# Fitting a nanobody to a polyketide cyclase

The site on this polyketide cyclase from Sphingomonadales posed a mixed chemical problem. Its helices offered mostly nonpolar side chains, while its strands and loops set aromatic and aliphatic groups among serines and positive charges. A single nanobody surface had to suit both environments.

Target sequence: MVEETVFAAPISQLRIWSLLSDLPTYRQWHPHYRFMRRCQKGCHAQMSRLFFNWRRIRMWVKIESEEKPRVFGWTSKLSSLCRINERYVIVPTQGGADIQHIVEFKGVLGEIAGRLSRREIREEMAQQDAALLKALKKQTLRPPRGKGQLKLVPASTRRRTND

Starting nanobody: QVQLQESGGGLVQAGGSLRLSCAASGNLDNLIVTGWYRQAPGKEREFVAGIFVGGLRIYADSVKGRFTISRDNAKNTVYLQMNSLKPEDTAVYYCAVELNDETSYPGPHRYWGQGTQVTVSS

All structures and binding outcomes here were computed, and none was tested by experiment. Each variant was built on, and compared with, the best design so far, called the reference. Residues are numbered sequentially along each chain, not by an antibody scheme, and every edit was in the binder.

## CDR3 and its neighbouring loops

The first variant was S104->D/R110->K, both in CDR3. Binder S104 had only grazed target W60, and binder R110 had made a hydrogen bond to target S80. The pair appeared inconsequential for predicted binding and was not kept. The aspartate stayed marginal and the lysine preserved the hydrogen bond, which may explain why little changed.

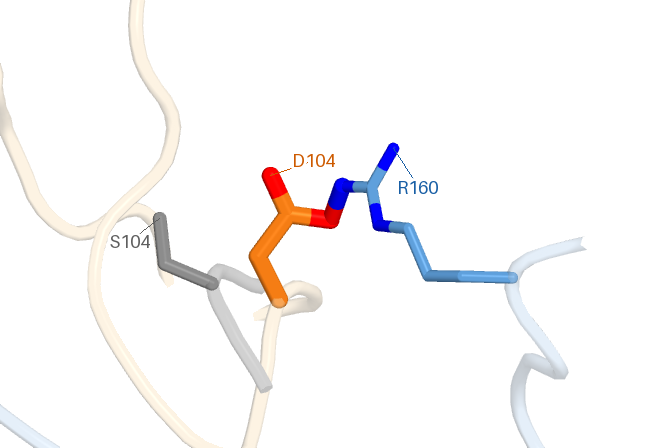
S104->D near target R160, with the old side chain in gray, the new one in orange and the target in blue. In every panel, a dashed line is a polar contact in that particular model; the text follows the consensus of the predictions, so the two can differ.

L56->V/T103->Q changed a CDR2 leucine that lay against target helix residues A113 and L116, and a CDR3 threonine that touched target R159 and paired backbones with it. With these edits, affinity was predicted to hold steady, and the reference stayed. The shorter valine held only L116 and the glutamine scarcely reached R159. A new backbone hydrogen bond from binder Y105 to target T161 may have offset the losses.

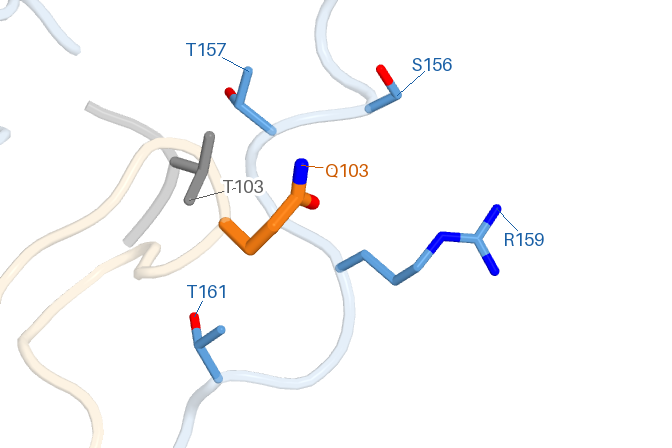
T103->Q beside target S156, T157, R159 and T161.

In N100->M/P108->E, both edits fell in CDR3, where the asparagine had rested on target M59 and the proline on target K77 and S79. By prediction, the pair probably impaired binding severely, and it was dropped. The nanobody could no longer be placed reliably, so there were no new contacts to interpret. Losing the rigid proline might have loosened the loop, but neither edit was isolated.

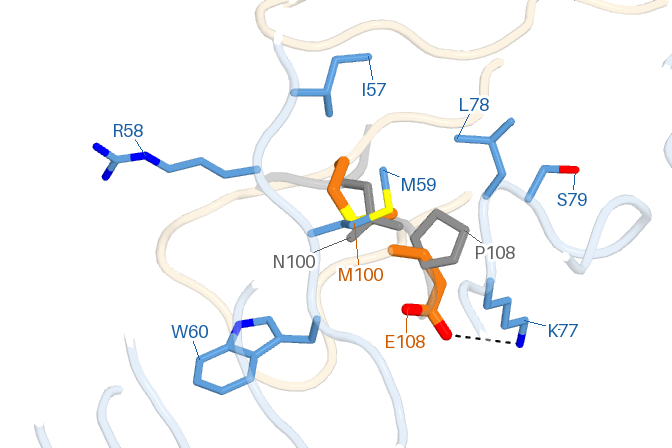
N100->M/P108->E with target I57 to W60 and K77 to S79.

L31->R/L56->R exchanged two leucines for arginines. Binder L31, in CDR1, had brushed target R55 and I57, while binder L56 had covered target A113 and L116. Afterwards, the modelled binder likely bound far more loosely, and the variant was discarded. No dependable binding geometry emerged. Positive charge could have been costly beside a target arginine, on a nonpolar helix face, or in both places.

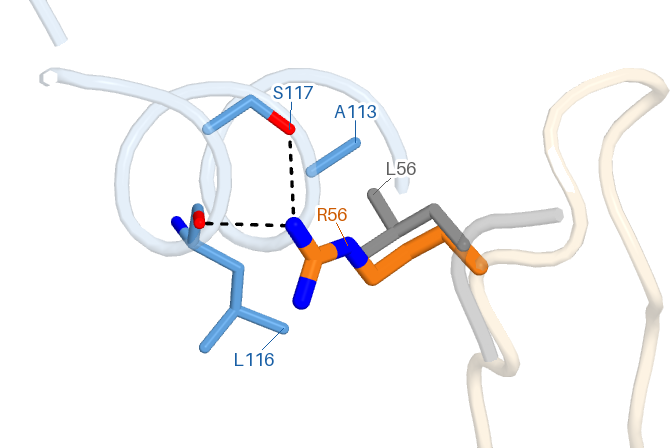
L56->R at target A113, L116 and S117.

E98->D/H109->T returned to CDR3. The glutamate had hydrogen-bonded to target S79 and S80 while lying near the like charge of target D163, and the histidine had skimmed target R159 and T161. The pair appeared beneficial to predicted binding and became the reference. Binder D98 touched S79 without the hydrogen bonds, binder T109 had no steady partner, and binder R110 lost its bond to S80. Those losses did not explain a gain. Relief of repulsion from D163 was one possibility, although either edit could have been responsible.

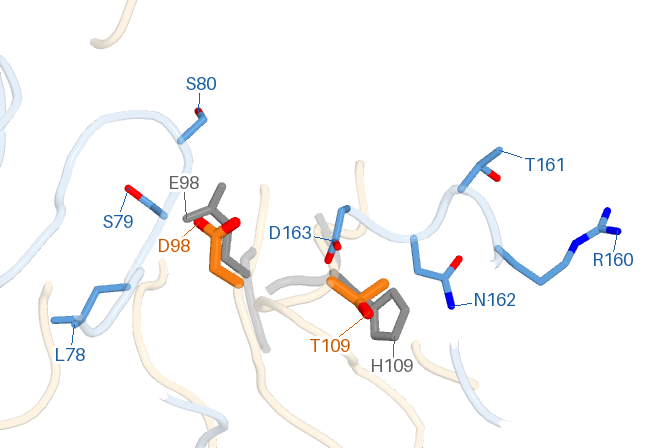
E98->D/H109->T with target L78 to S80 and R160 to D163.

## CDR2 between the aromatic loop and the helix

V53->W enlarged a CDR2 side chain that was then touching target F51 and W54. With tryptophan there, affinity was expected to rise, and this variant became the reference. Binder W53 kept both partners, reached target R55 and I57, and hydrogen-bonded to the R55 backbone. Binder F52 and L56 also closed onto target W54. The indole, with its broad face and a hydrogen-bond donor, plausibly suited a patch that offered both nonpolar side chains and accessible backbone.

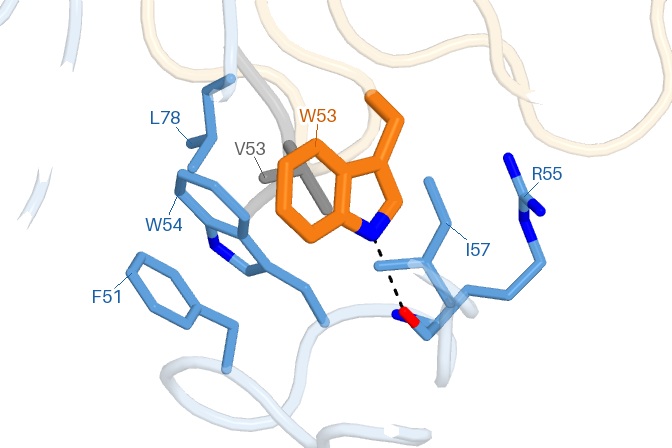
V53->W among target F51, W54, R55, I57 and L78.

L56->Y replaced the leucine that now bridged target W54, A113 and L116. The calculation suggested that this probably impaired binding greatly, so leucine stayed. The tyrosine lay against target L116 and S117 and hydrogen-bonded to target E120 and the L116 backbone. However, it left W54 and A113, and binder W53 lost its hold on target R55. The new polar bonds apparently could not pay for disturbing the nonpolar cluster.

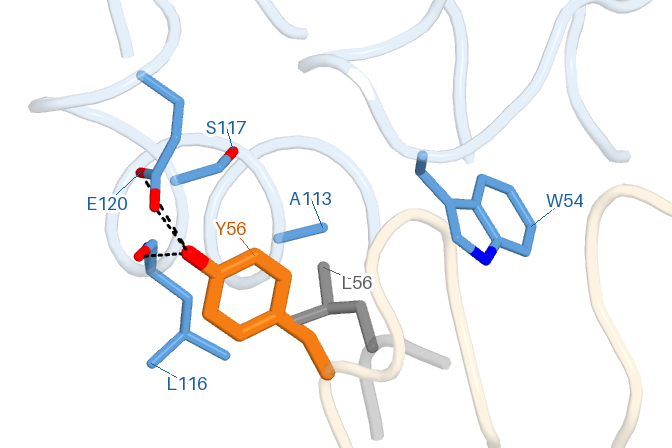
L56->Y with target W54, A113, L116, S117 and E120.

L56->I put an isomer in place of the same leucine, between target W54, A113 and L116. After this edit, the modelled binder likely bound more loosely, and the reference stood. Isoleucine retained only L116, and binder W53 again let go of target R55. Branching near the backbone seemed a poor fit for bridging loop and helix. Valine, branched the same way, had perhaps been tolerated earlier because that bridge had not yet formed.

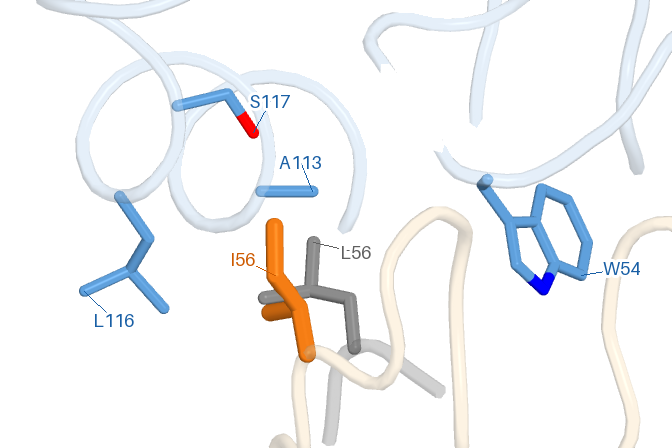
L56->I beside target W54, A113, L116 and S117.

## Around the target segment from K77 to C82

P108->W/Y111->T altered two CDR3 residues. The proline sat against target K77 and L78, whereas the tyrosine had no lasting target contact. In the prediction, the pair probably weakened binding a great deal, and it was rejected. Binder W108 hydrogen-bonded to the K77 backbone and lay on target S79 and S80, while the threonine found no partner. The whole nanobody shifted and CDR2 lost contacts, which suggested that the bulky ring did not fit the existing arrangement, though the second edit may have contributed.

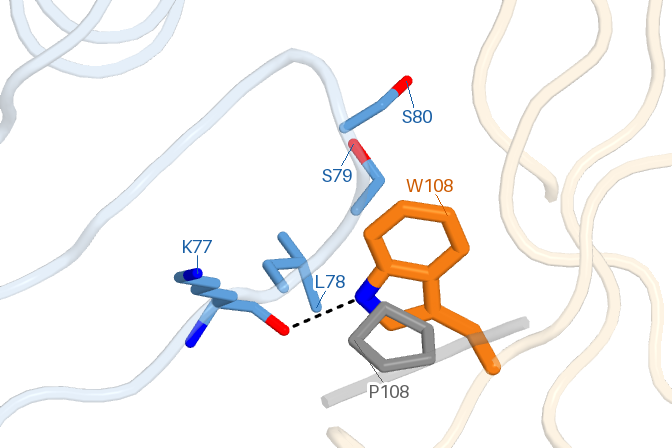
P108->W against target K77, L78, S79 and S80.

F52->L removed a CDR2 ring that touched target W54, C82 and A113. With leucine in its place, affinity was predicted to fall sharply, so phenylalanine was retained. The leucine made only glancing contact with target L109 and A113, and binder W53 moved off target R55 and I57. The phenyl ring presumably both filled space between loop and helix and helped position its neighbour.

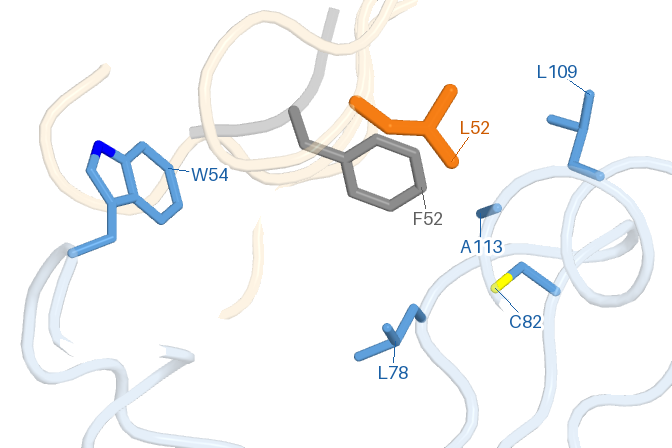
F52->L among target W54, L78, C82, L109 and A113.

D98->E/T109->I revisited CDR3, where the aspartate touched target S79 and the threonine just reached target R160. The pair appeared strongly detrimental to predicted binding and was set aside. The glutamate recovered its hydrogen bonds to target S79 and S80, and the isoleucine stayed peripheral. Meanwhile binder F52 lost target W54 and A113, and binder W53 lost its backbone bond. Engaging the serines may have pulled CDR2 out of place. Both comparisons at binder position 98 favoured the design with aspartate, but position 109 changed each time too.

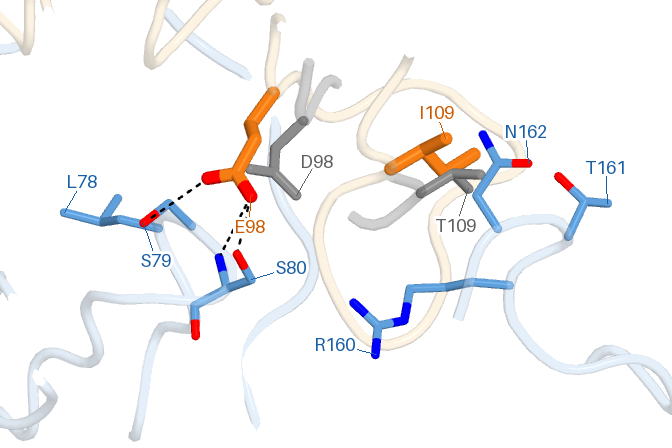
D98->E/T109->I with target L78 to S80 and R160 to N162.

## The strands and their basic residues

N100->E added a negative charge to CDR3, where the asparagine had touched target M59 and hydrogen-bonded to the backbone of target R58. Afterwards, the modelled binder likely bound as before, and the edit was not adopted. The glutamate lay on target M59 and W60 and bonded to the W60 backbone, while binder Y105 lost a hydrogen bond to target H44. This looked like a roughly even trade along the strand.

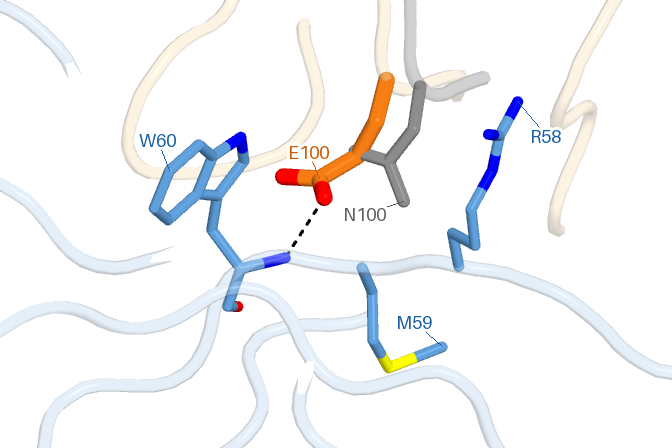
N100->E alongside target R58, M59 and W60.

V33->L/G107->E changed a CDR1 valine that grazed target S79 and a CDR3 glycine with no steady contact. The pair appeared beneficial to computed binding and became the reference. Binder E107 lay against target K77 and formed a salt bridge with it. Binder L33 only brushed target S79 and L109, while binder framework residue F47 gained contact with target L81. Charge pairing was the most evident explanation, but an indirect contribution from the leucine could not be excluded.

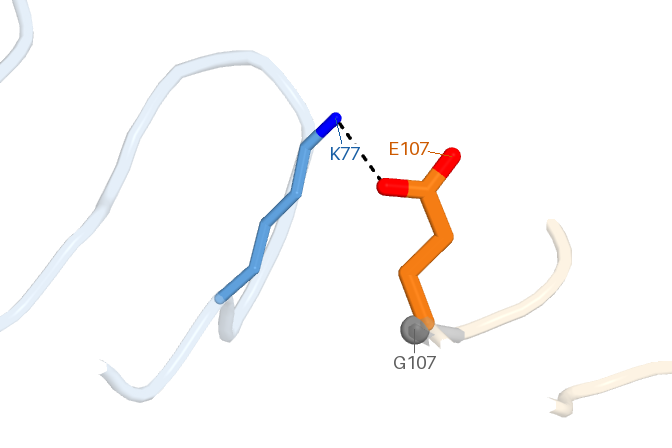
G107->E next to target K77.

## Around the target tryptophans

L33->Y/W53->V replaced the CDR1 leucine at the fringe of target S79 and L109, and the CDR2 tryptophan that spanned target F51, W54, R55, I57 and L78 and bonded to the R55 backbone. With both edits, affinity was expected to fall steeply, and neither was kept. No trustworthy placement was found. Losing the indole was a plausible cause, given its earlier benefit alone, although the tyrosine might also have crowded the interface.

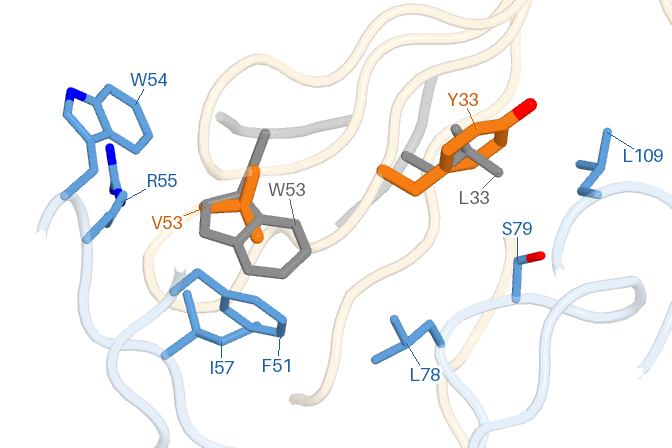
L33->Y/W53->V with target F51, W54, R55, I57, L78, S79 and L109.

G54->S/T103->S changed a CDR2 glycine lightly touching target W54 and a CDR3 threonine resting on target R160. As modelled, the pair probably impaired binding badly, and the reference was unchanged. Binder S54 merely grazed target W54, as binder S103 did target R159. Binder F52 and L56 both lost target W54, and binder W53 lost its backbone bond. Glycine may have allowed a turn that serine resisted, but its role was not isolated.

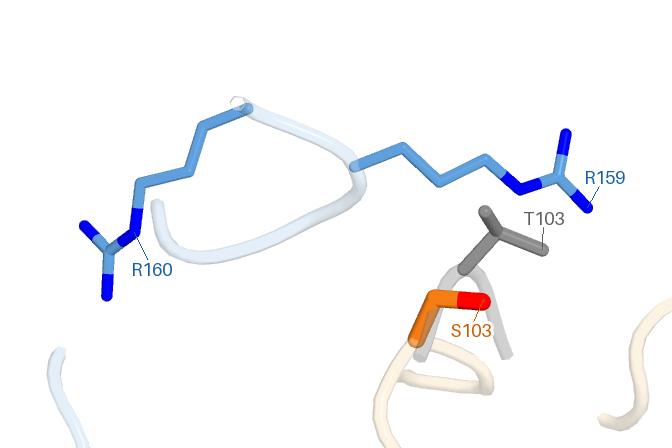
T103->S near target R159 and R160.

G54->T/Y105->P replaced the same glycine at the edge of target W54, along with a CDR3 tyrosine set among target C39, H44, W60 and A155. After these edits, the predicted complex was likely far looser, and the variant was dropped. The threonine pressed on target W54, while the proline kept only C39 and W60. The nanobody shifted, and binder F52 and W53 both left target W54. Crowding in CDR2, loss of the tyrosine ring or a constrained CDR3 backbone could each have contributed.

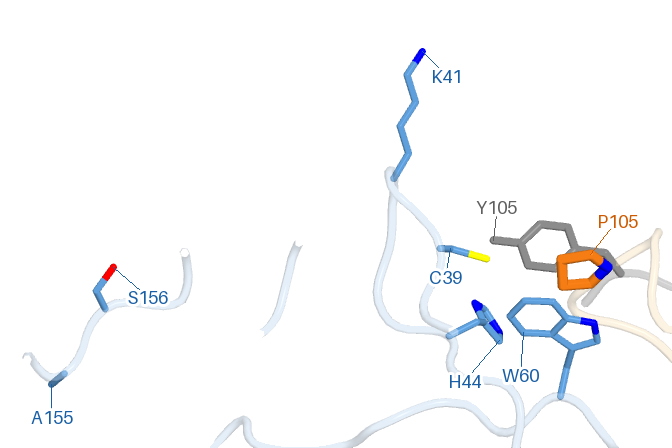
Y105->P among target C39, K41, H44, W60, A155 and S156.

## The interface as a whole

The best design carried V33->L/V53->W/E98->D/G107->E/H109->T. It was predicted to bind far better than the start, with a confidently modelled interface.

Final nanobody: QVQLQESGGGLVQAGGSLRLSCAASGNLDNLILTGWYRQAPGKEREFVAGIFWGGLRIYADSVKGRFTISRDNAKNTVYLQMNSLKPEDTAVYYCAVDLNDETSYPEPTRYWGQGTQVTVSS

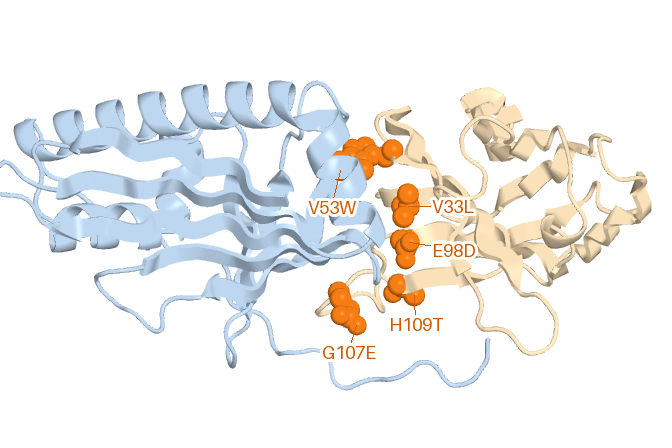
The final complex, with the target in pale blue, the binder in pale orange and side chains that differ from the start as orange spheres.

The predictions favoured a closely fitted nonpolar CDR2. Single edits supported phenylalanine at binder position 52 and leucine at 56, both bridging target W54 and the helix, and tryptophan at 53, which covered the aromatic loop and bonded to the backbone of target R55. Binder I32, F47 and I58 extended this surface over target L78, L81, L109 and I112, although they were never varied.

In CDR3, where the evidence came mostly from paired edits, the predictions favoured glutamate at 107 opposite target K77, proline at 108, tyrosine at 105 against target H44 and W60, and aspartate at 98 together with threonine at 109. Binder position 100 accepted asparagine or glutamate, each able to bond to the strand backbone.

The predictions argued against smaller side chains at binder positions 52 and 53 and against tyrosine or isoleucine at 56. Less directly, they disfavoured arginine at 56 and replacing the glycine at 54. Added hydrogen bonds did not rescue predicted affinity when the packing around target W54 came apart.